Client: The target is the molybdopterin synthase catalytic subunit from Desulfoplanes formicivorans.

Target sequence: MDLTALIEEIKQHPRFEDVGMVLSHSGYVRRLSRNGRQVTGFRVDVDDVKCKAVIEEGLAEPGIVDIKLWFNAGKVLGIGDPVMLLVVAGDNRDNVFACLQKTLNRLEEVGAKKKQEFFEEI

Starting minibinder: DKFKFTDEFYDFLLDSVKKYADGDESSLPIIWVDEDGNLYLTIVDYDYYEDDGEYWISSARIYNLTKLQ

In silico complex, binder last:
């Protein structure tokens, strides 16, 4: 999935004239996980129904025009591979920051994504 | 040099979890040998989701036992 393509889709939105900010979150596989272990593989599995529900919640937030979400799901990823893209378009930065943060937290809270990390120990 | 974690290996781990998972446990140790004769220990952390009726892997740790000597 290409971030530029998602932004171009947002520019085609009927209400793009109301957009003052587009903010993206790009997630990648790191060499070391937060626990300091050496990552050898990464996988994310998603519940599409729950993802859609969270996006609908975000679209109802103040000033939000469009939200695009993509996961590189269902396969093993290596270091440096893209994991996800979340793009939020809205009227101003306060609304966009709030929506992006809330949407990320909601995806976690409802269990819409399940992260799997695989480590090579020395 | 470095272990390559492939989709095929993921499937092997998941199949092992489906066969050997114990409802009271959340980790499965697997001892296996690769095609070059290297001995490995892999500790698979897993969960069961009743909504889906499926096991899923939360993480795994791969130890090359041949290189520990």
């Amino acid at each position: 999935m290409d971030l530029t393509a998602l932004i171009e889709e947002i520019k085609q939105h009927p209400r793009f004239e109301d957009v003052g900010m587009v903010l993206s979150h790009s997630g990648y596989v790191r060499r070391l996980s937060r626990n300091g272990r050496q990552v050898t593989g990464f996988r994310v599995d998603v519940d599409d129904v729950k993802c859609k529900a969270v996006i609908e919640e975000g679209l109802a937030e103040p000033g939000i025009v469009d939200i695009k979400l993509w996961f590189n799901a269902g396969k093993v990823l290596g270091i440096g591979d893209p994991v996800m893209l979340l793009v939020v378009a809205g009227d101003n930065r306060d609304n966009v920051f709030a929506c992006l943060q809330k949407t990320l937290n909601r995806l976690e809270e409802v269990g819409a994504k399940k992260k799997q990390e695989f480590f090579e120990e020395i | 040099d470095k272990f390559k974690f492939t989709d095929e290996f993921y499937d092997f781990l998941l199949d092992s979890v489906k066969k050997y998972a114990d409802g009271d446990e959340s980790s499965l140790p697997i001892i296996w040998v690769d095609e070059d004769g290297n001995l490995y220990l892999t500790i698979v952390d897993y969960d069961y989701y009743e909504d889906d009726g499926e096991y899923w892997i939360s993480s795994a740790r791969i130890y090359n036992l041949t290189k520990l000597q």

Consultant: All the structures and binding changes here are computed predictions, not measurements.

Client: Would I regret ordering Y49H+Y63P? Binder Y49, on strand 2, rests against target K114, and Y63, on strand 3, against target E121.

Consultant: Probably; predicted binding gets far worse, with no reliable pose. Proline may disrupt strand 3, but either mutation could be responsible.

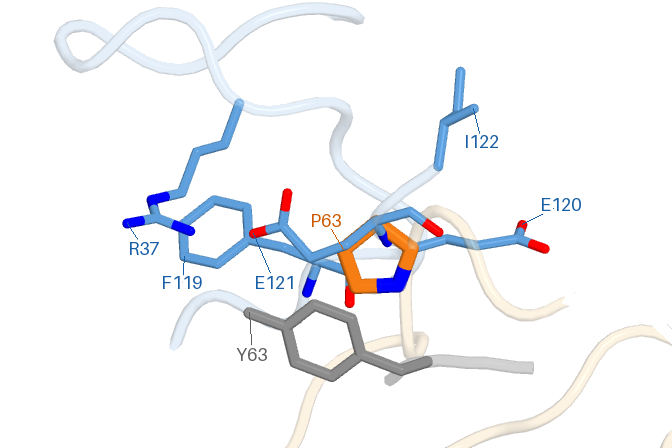
Y63P overlaid on the earlier pose, with the old side chain gray, the new one orange, and target residues, including F119 and E121, blue. The close-ups each come from a single predicted structure, whose polar contacts are dashed; the discussion ignores those that don't recur across predictions.

Client: Is A60P bad news? Binder A60, on strand 3, touches target F118 and forms backbone hydrogen bonds with target E117 and F119.

Consultant: Yes, modelled binding suffers badly, and no convincing complex emerges. Proline lacks an amide hydrogen, so it probably breaks this pairing between binder and target strands.

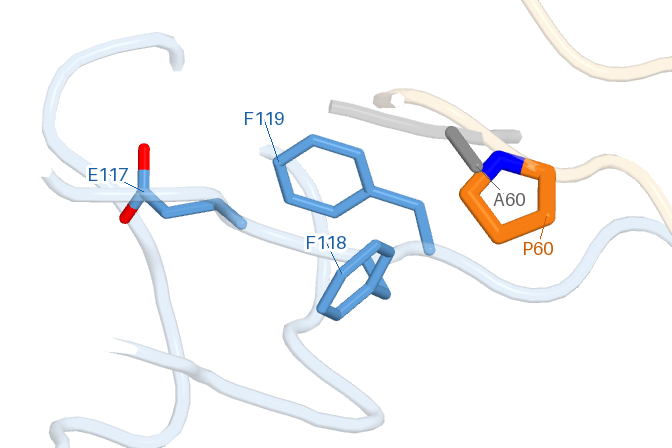
A60P beside target E117, F118 and F119.

Client: Is Y49D+A60L a stronger binder? It changes the residues touching target K114 and F118.

Consultant: No, it's predicted to be far weaker, with no dependable placement. Leucine may crowd the paired strands, though this variant can't separate the mutations.

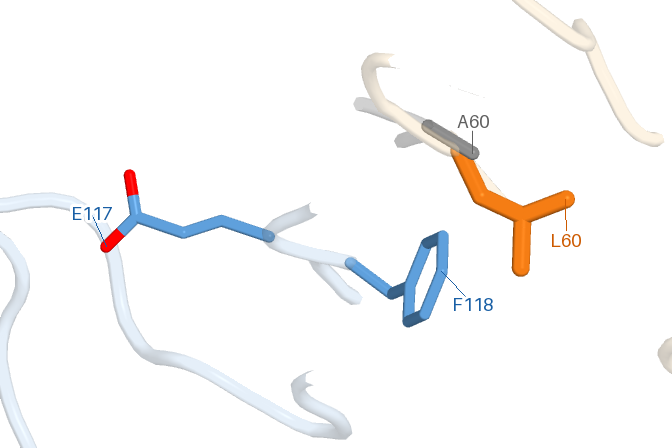
A60L beside target E117 and F118.

Client: What happens if I introduce R61L? Binder R61, on strand 3, contacts target F119 and E121, close to the target's positive R37.

Consultant: Predicted binding stays put, so R61 remains. Leucine keeps those contacts and also touches R37. Relief from charge repulsion may be offset by lost attraction to E121.

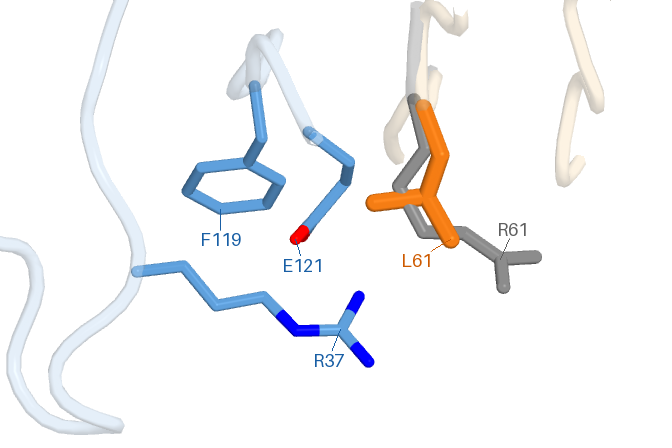
R61L with target R37, F119 and E121.

Client: Could you say whether Y63H, changing the ring against target E121, is favourable?

Consultant: No, the prediction is strongly unfavourable. There's no trustworthy pose to interpret, but the smaller, more polar histidine may pack poorly here.

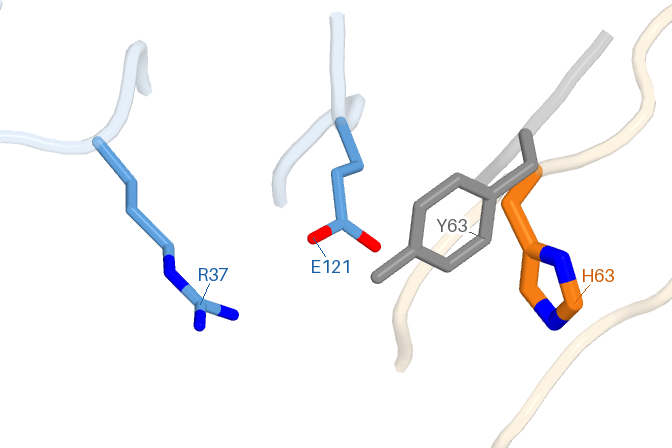
Y63H with target R37 and E121.

Client: Would I regret F5W+I57S? Binder F5, in a loop, lies against target T40, V76 and F118, and I57, on strand 3, also meets F118.

Consultant: Probably; expected binding falls sharply and the pose becomes uncertain. Tryptophan could be too bulky, serine could sacrifice hydrophobic contact, or both.

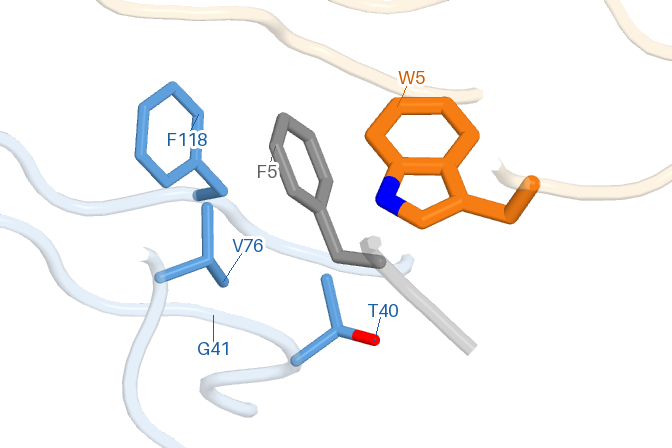
F5W overlaid on the earlier pose, with target T40, G41, V76 and F118.

Client: Real talk, is F5M bad news for that patch around target V76 and F118?

Consultant: No, good news: predicted binding rises, and this becomes the reference. Methionine keeps phenylalanine's contacts and adds target G41. A flexible hydrophobic chain probably fits this patch better than a rigid ring.

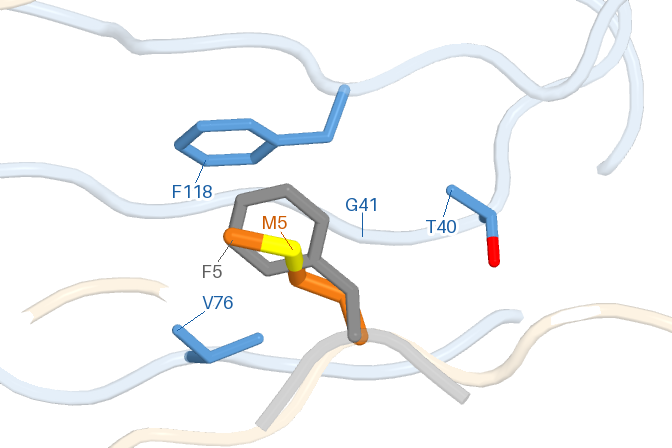
F5M with target T40, G41, V76 and F118.

Client: Does adding D7E make a stronger binder? Binder D7, in helix 1, touches target K75 and V76 and hydrogen-bonds to the V76 backbone.

Consultant: No, it's modelled as weaker. Glutamate retains those interactions and gains a salt bridge with target R43, so the contacts don't explain the loss. Holding a longer side chain still may carry a cost.

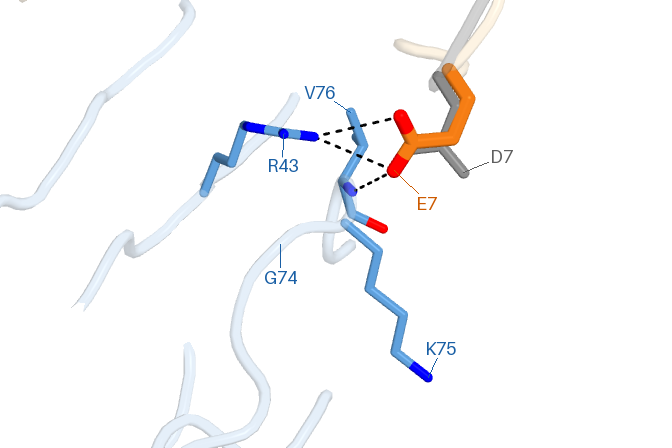
D7E with target R43, K75 and V76.

Client: What happens to binding with Y63F, where tyrosine meets target E121?

Consultant: It holds steady in the prediction, so the reference keeps tyrosine. Phenylalanine still touches E121. Given histidine's result, the hydrophobic six-membered ring seems to matter, while the hydroxyl looks dispensable.

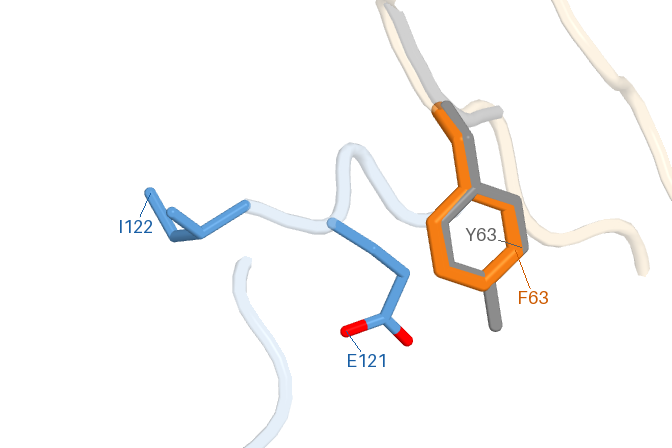
Y63F beside target E121 and I122.

Client: Is Y10L favourable? Binder Y10, in helix 1, hydrogen-bonds to target R43 and Q116 and sits against target R43, V76 and F118.

Consultant: No, it's unfavourable for computed binding. Leucine keeps only the F118 contact. Binder D7 gains a salt bridge to R43, and binder I57 trades its F118 contact for a backbone hydrogen bond to Q116. These apparently can't replace tyrosine's reach and polar tip.

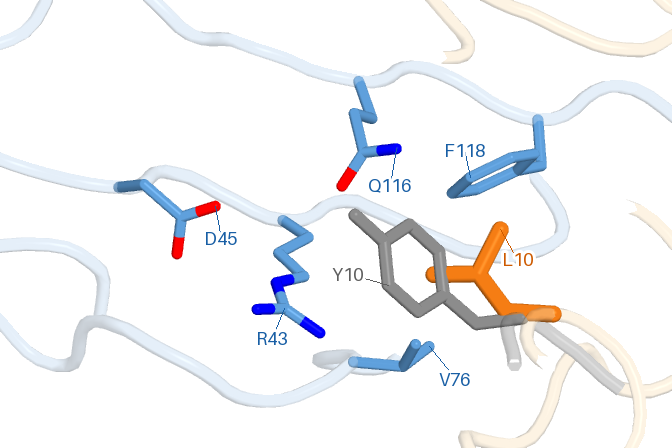
Y10L with target R43, V76, Q116 and F118.

Client: Is K2R something I'd regret ordering? Binder K2, in a loop, only grazes target E120.

Consultant: Probably; predicted binding gets worse. Arginine forms a salt bridge with E120 and touches target Q38. Binder M5 gains backbone hydrogen bonding to target T40, and binder Y10 settles against target Q116, but binder I57 loses target F118. That loss might outweigh the gains, though the contacts give no clear answer.

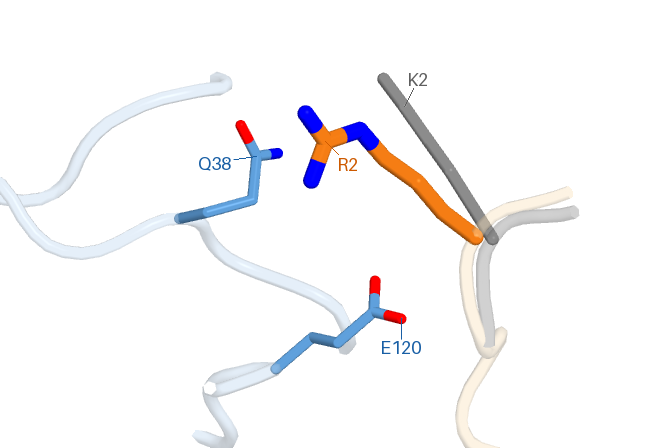
K2R with target Q38 and E120.

Client: Is K2Y bad news, at that same glancing contact with target E120?

Consultant: Yes, modelled binding suffers severely. Without a credible pose, the cause is unclear.

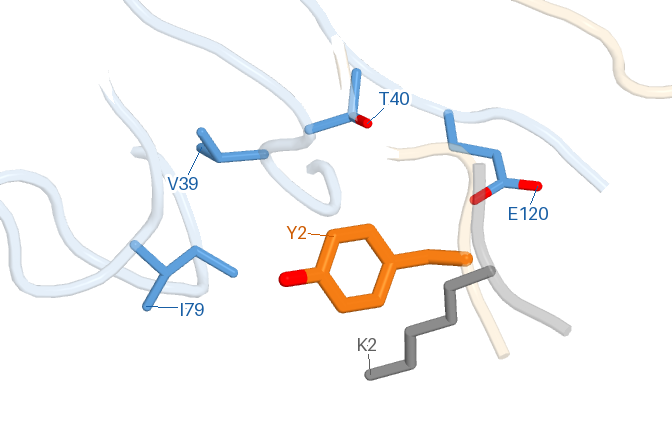
K2Y with target V39, T40, I79 and E120.

Client: Is the Y49D variant a stronger binder? It replaces just the tyrosine against target K114.

Consultant: Yes, it's predicted to be stronger, and Y49D joins F5M in the reference. Aspartate keeps the K114 contact and adds a salt bridge, while binder M5 gains backbone hydrogen bonding to target T40. Charge pairing is the likely benefit. This also points to A60L as the problem in Y49D+A60L, although that variant lacks F5M.

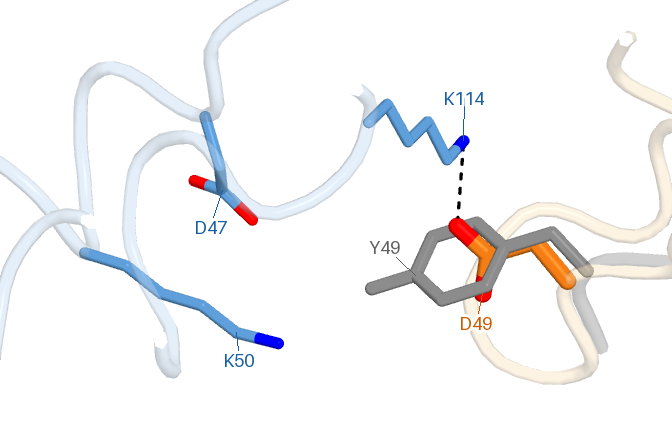
Y49D with target D47, K50 and K114.

Client: What if I introduce F3S+Y10V? Binder F3, in a loop, touches target E120 and makes backbone hydrogen bonds to target T40 and E120. Binder Y10 spans target R43, V76, Q116 and F118.

Consultant: Computed binding drops steeply, leaving no well-defined complex. Losing tyrosine probably hurts, as with Y10L, but F3S may contribute too.

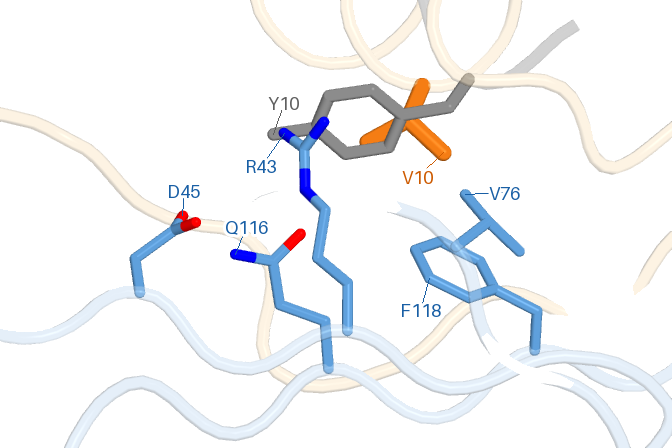
Y10V with target R43, V76, Q116 and F118.

Client: Would S58R+Y63F be favourable? Binder S58, on strand 3, pairs its backbone with target E117, and Y63 leans on target E121.

Consultant: Yes, predicted binding improves, and both mutations enter the reference. Those contacts persist, while binder M5 loses its backbone hydrogen bonding to target T40. Y63F alone is neutral on an earlier reference, which suggests S58R drives the gain. Arginine might suit the negative charge of E117, but no new contact confirms that.

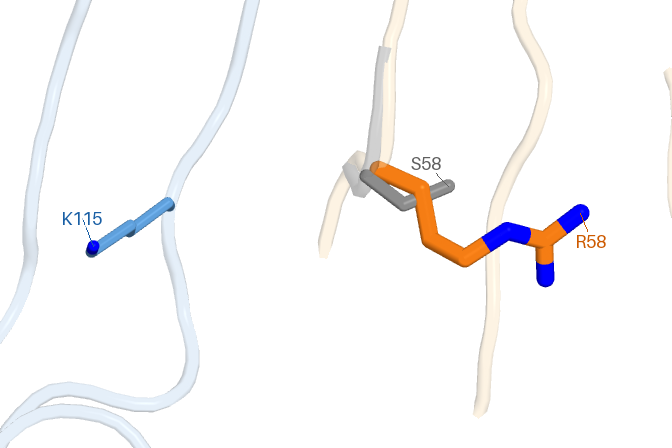
S58R beside target K115.

Client: Would I regret I57A, which shortens the side chain against target F118?

Consultant: Probably; expected binding gets far worse. Alanine loses F118 and merely brushes target Q116. Isoleucine's hydrophobic bulk seems necessary to cover the aromatic ring.

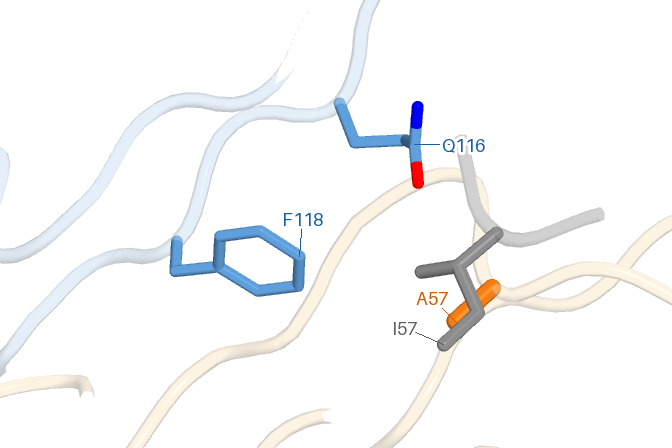
I57A with target Q116 and F118.

Client: Real talk, is K2R+N38T bad news? Binder K2 hardly reaches target E120, and binder N38, on strand 2, has no consistent target contact.

Consultant: No, it's neutral news for predicted binding, and neither mutation is kept. Arginine forms a salt bridge with E120, while threonine makes no lasting contact. If that bridge is exposed to water, it may be worth little.

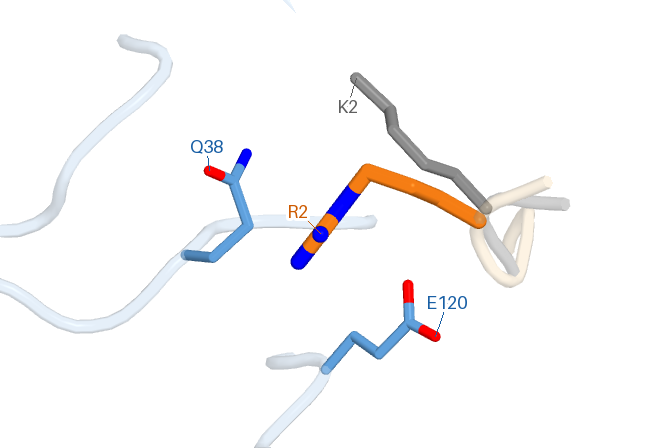
K2R, from K2R+N38T, with target Q38 and E120.

Client: Does K2R alone make this reference a stronger binder, replacing the lysine that skims target E120?

Consultant: No, it's modelled to bind about as well, so lysine stays. Arginine rests against E120 without a salt bridge. Its effect seems to depend on the surrounding design, ranging from harmful to neutral.

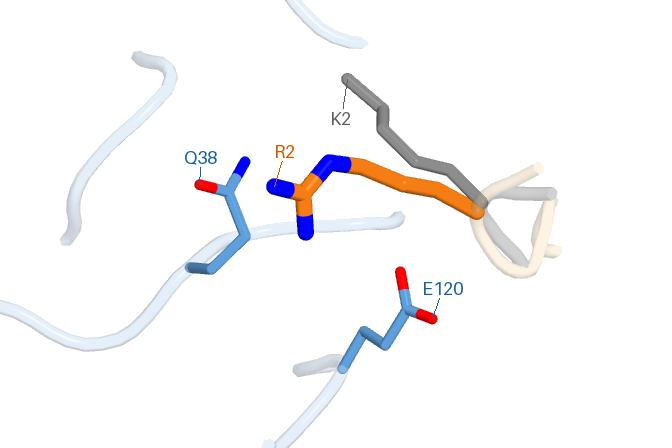
K2R alone, with target Q38 and E120.

Client: Which design comes out best overall?

Consultant: The one carrying F5M+Y49D+S58R+Y63F. It's predicted to bind far better than the start, with a confidently modelled interface.

Its sequence: DKFKMTDEFYDFLLDSVKKYADGDESSLPIIWVDEDGNLYLTIVDYDYDEDDGEYWIRSARIFNLTKLQ

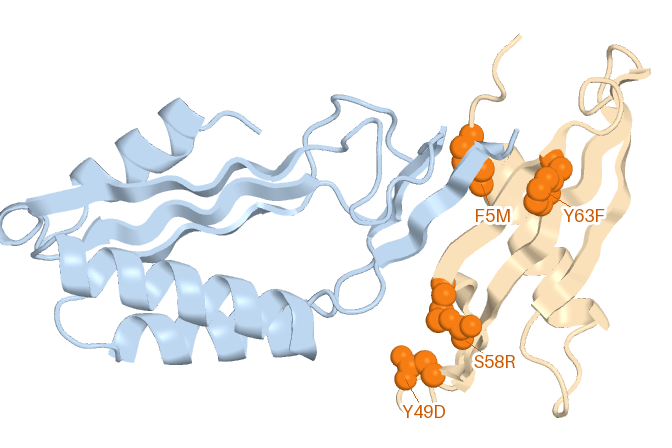
The whole final complex, with the target pale blue, the binder pale orange and side chains that differ from the start as orange spheres.

Client: So what does this target want from a binder?

Consultant: The predictions favour a strand laid alongside the target's own, with binder R58, A60 and I62 pairing through their backbones with target E117, F119 and E121. They also favour hydrophobic cover for target F118: flexible methionine at binder position 5, isoleucine at 57, small alanine at 60, and tyrosine at 10, which also hydrogen-bonds to target R43 and Q116.

Around that core, they prefer a short aspartate at binder position 7, tyrosine or phenylalanine at 63, and probably arginine at 58. Acidic residues suit the nearby target lysines. Binder D49 and D52 form salt bridges with target K114, and binder D51 with target K50, though no variant probes 51 or 52.

The predictions argue against proline in the pairing strand, histidine at binder position 63, tyrosine at 2, smaller side chains at 10 or 57, and probably extra bulk at 5 or 60. An added salt bridge isn't enough by itself: D7E and K2R can each make one without improving predicted binding.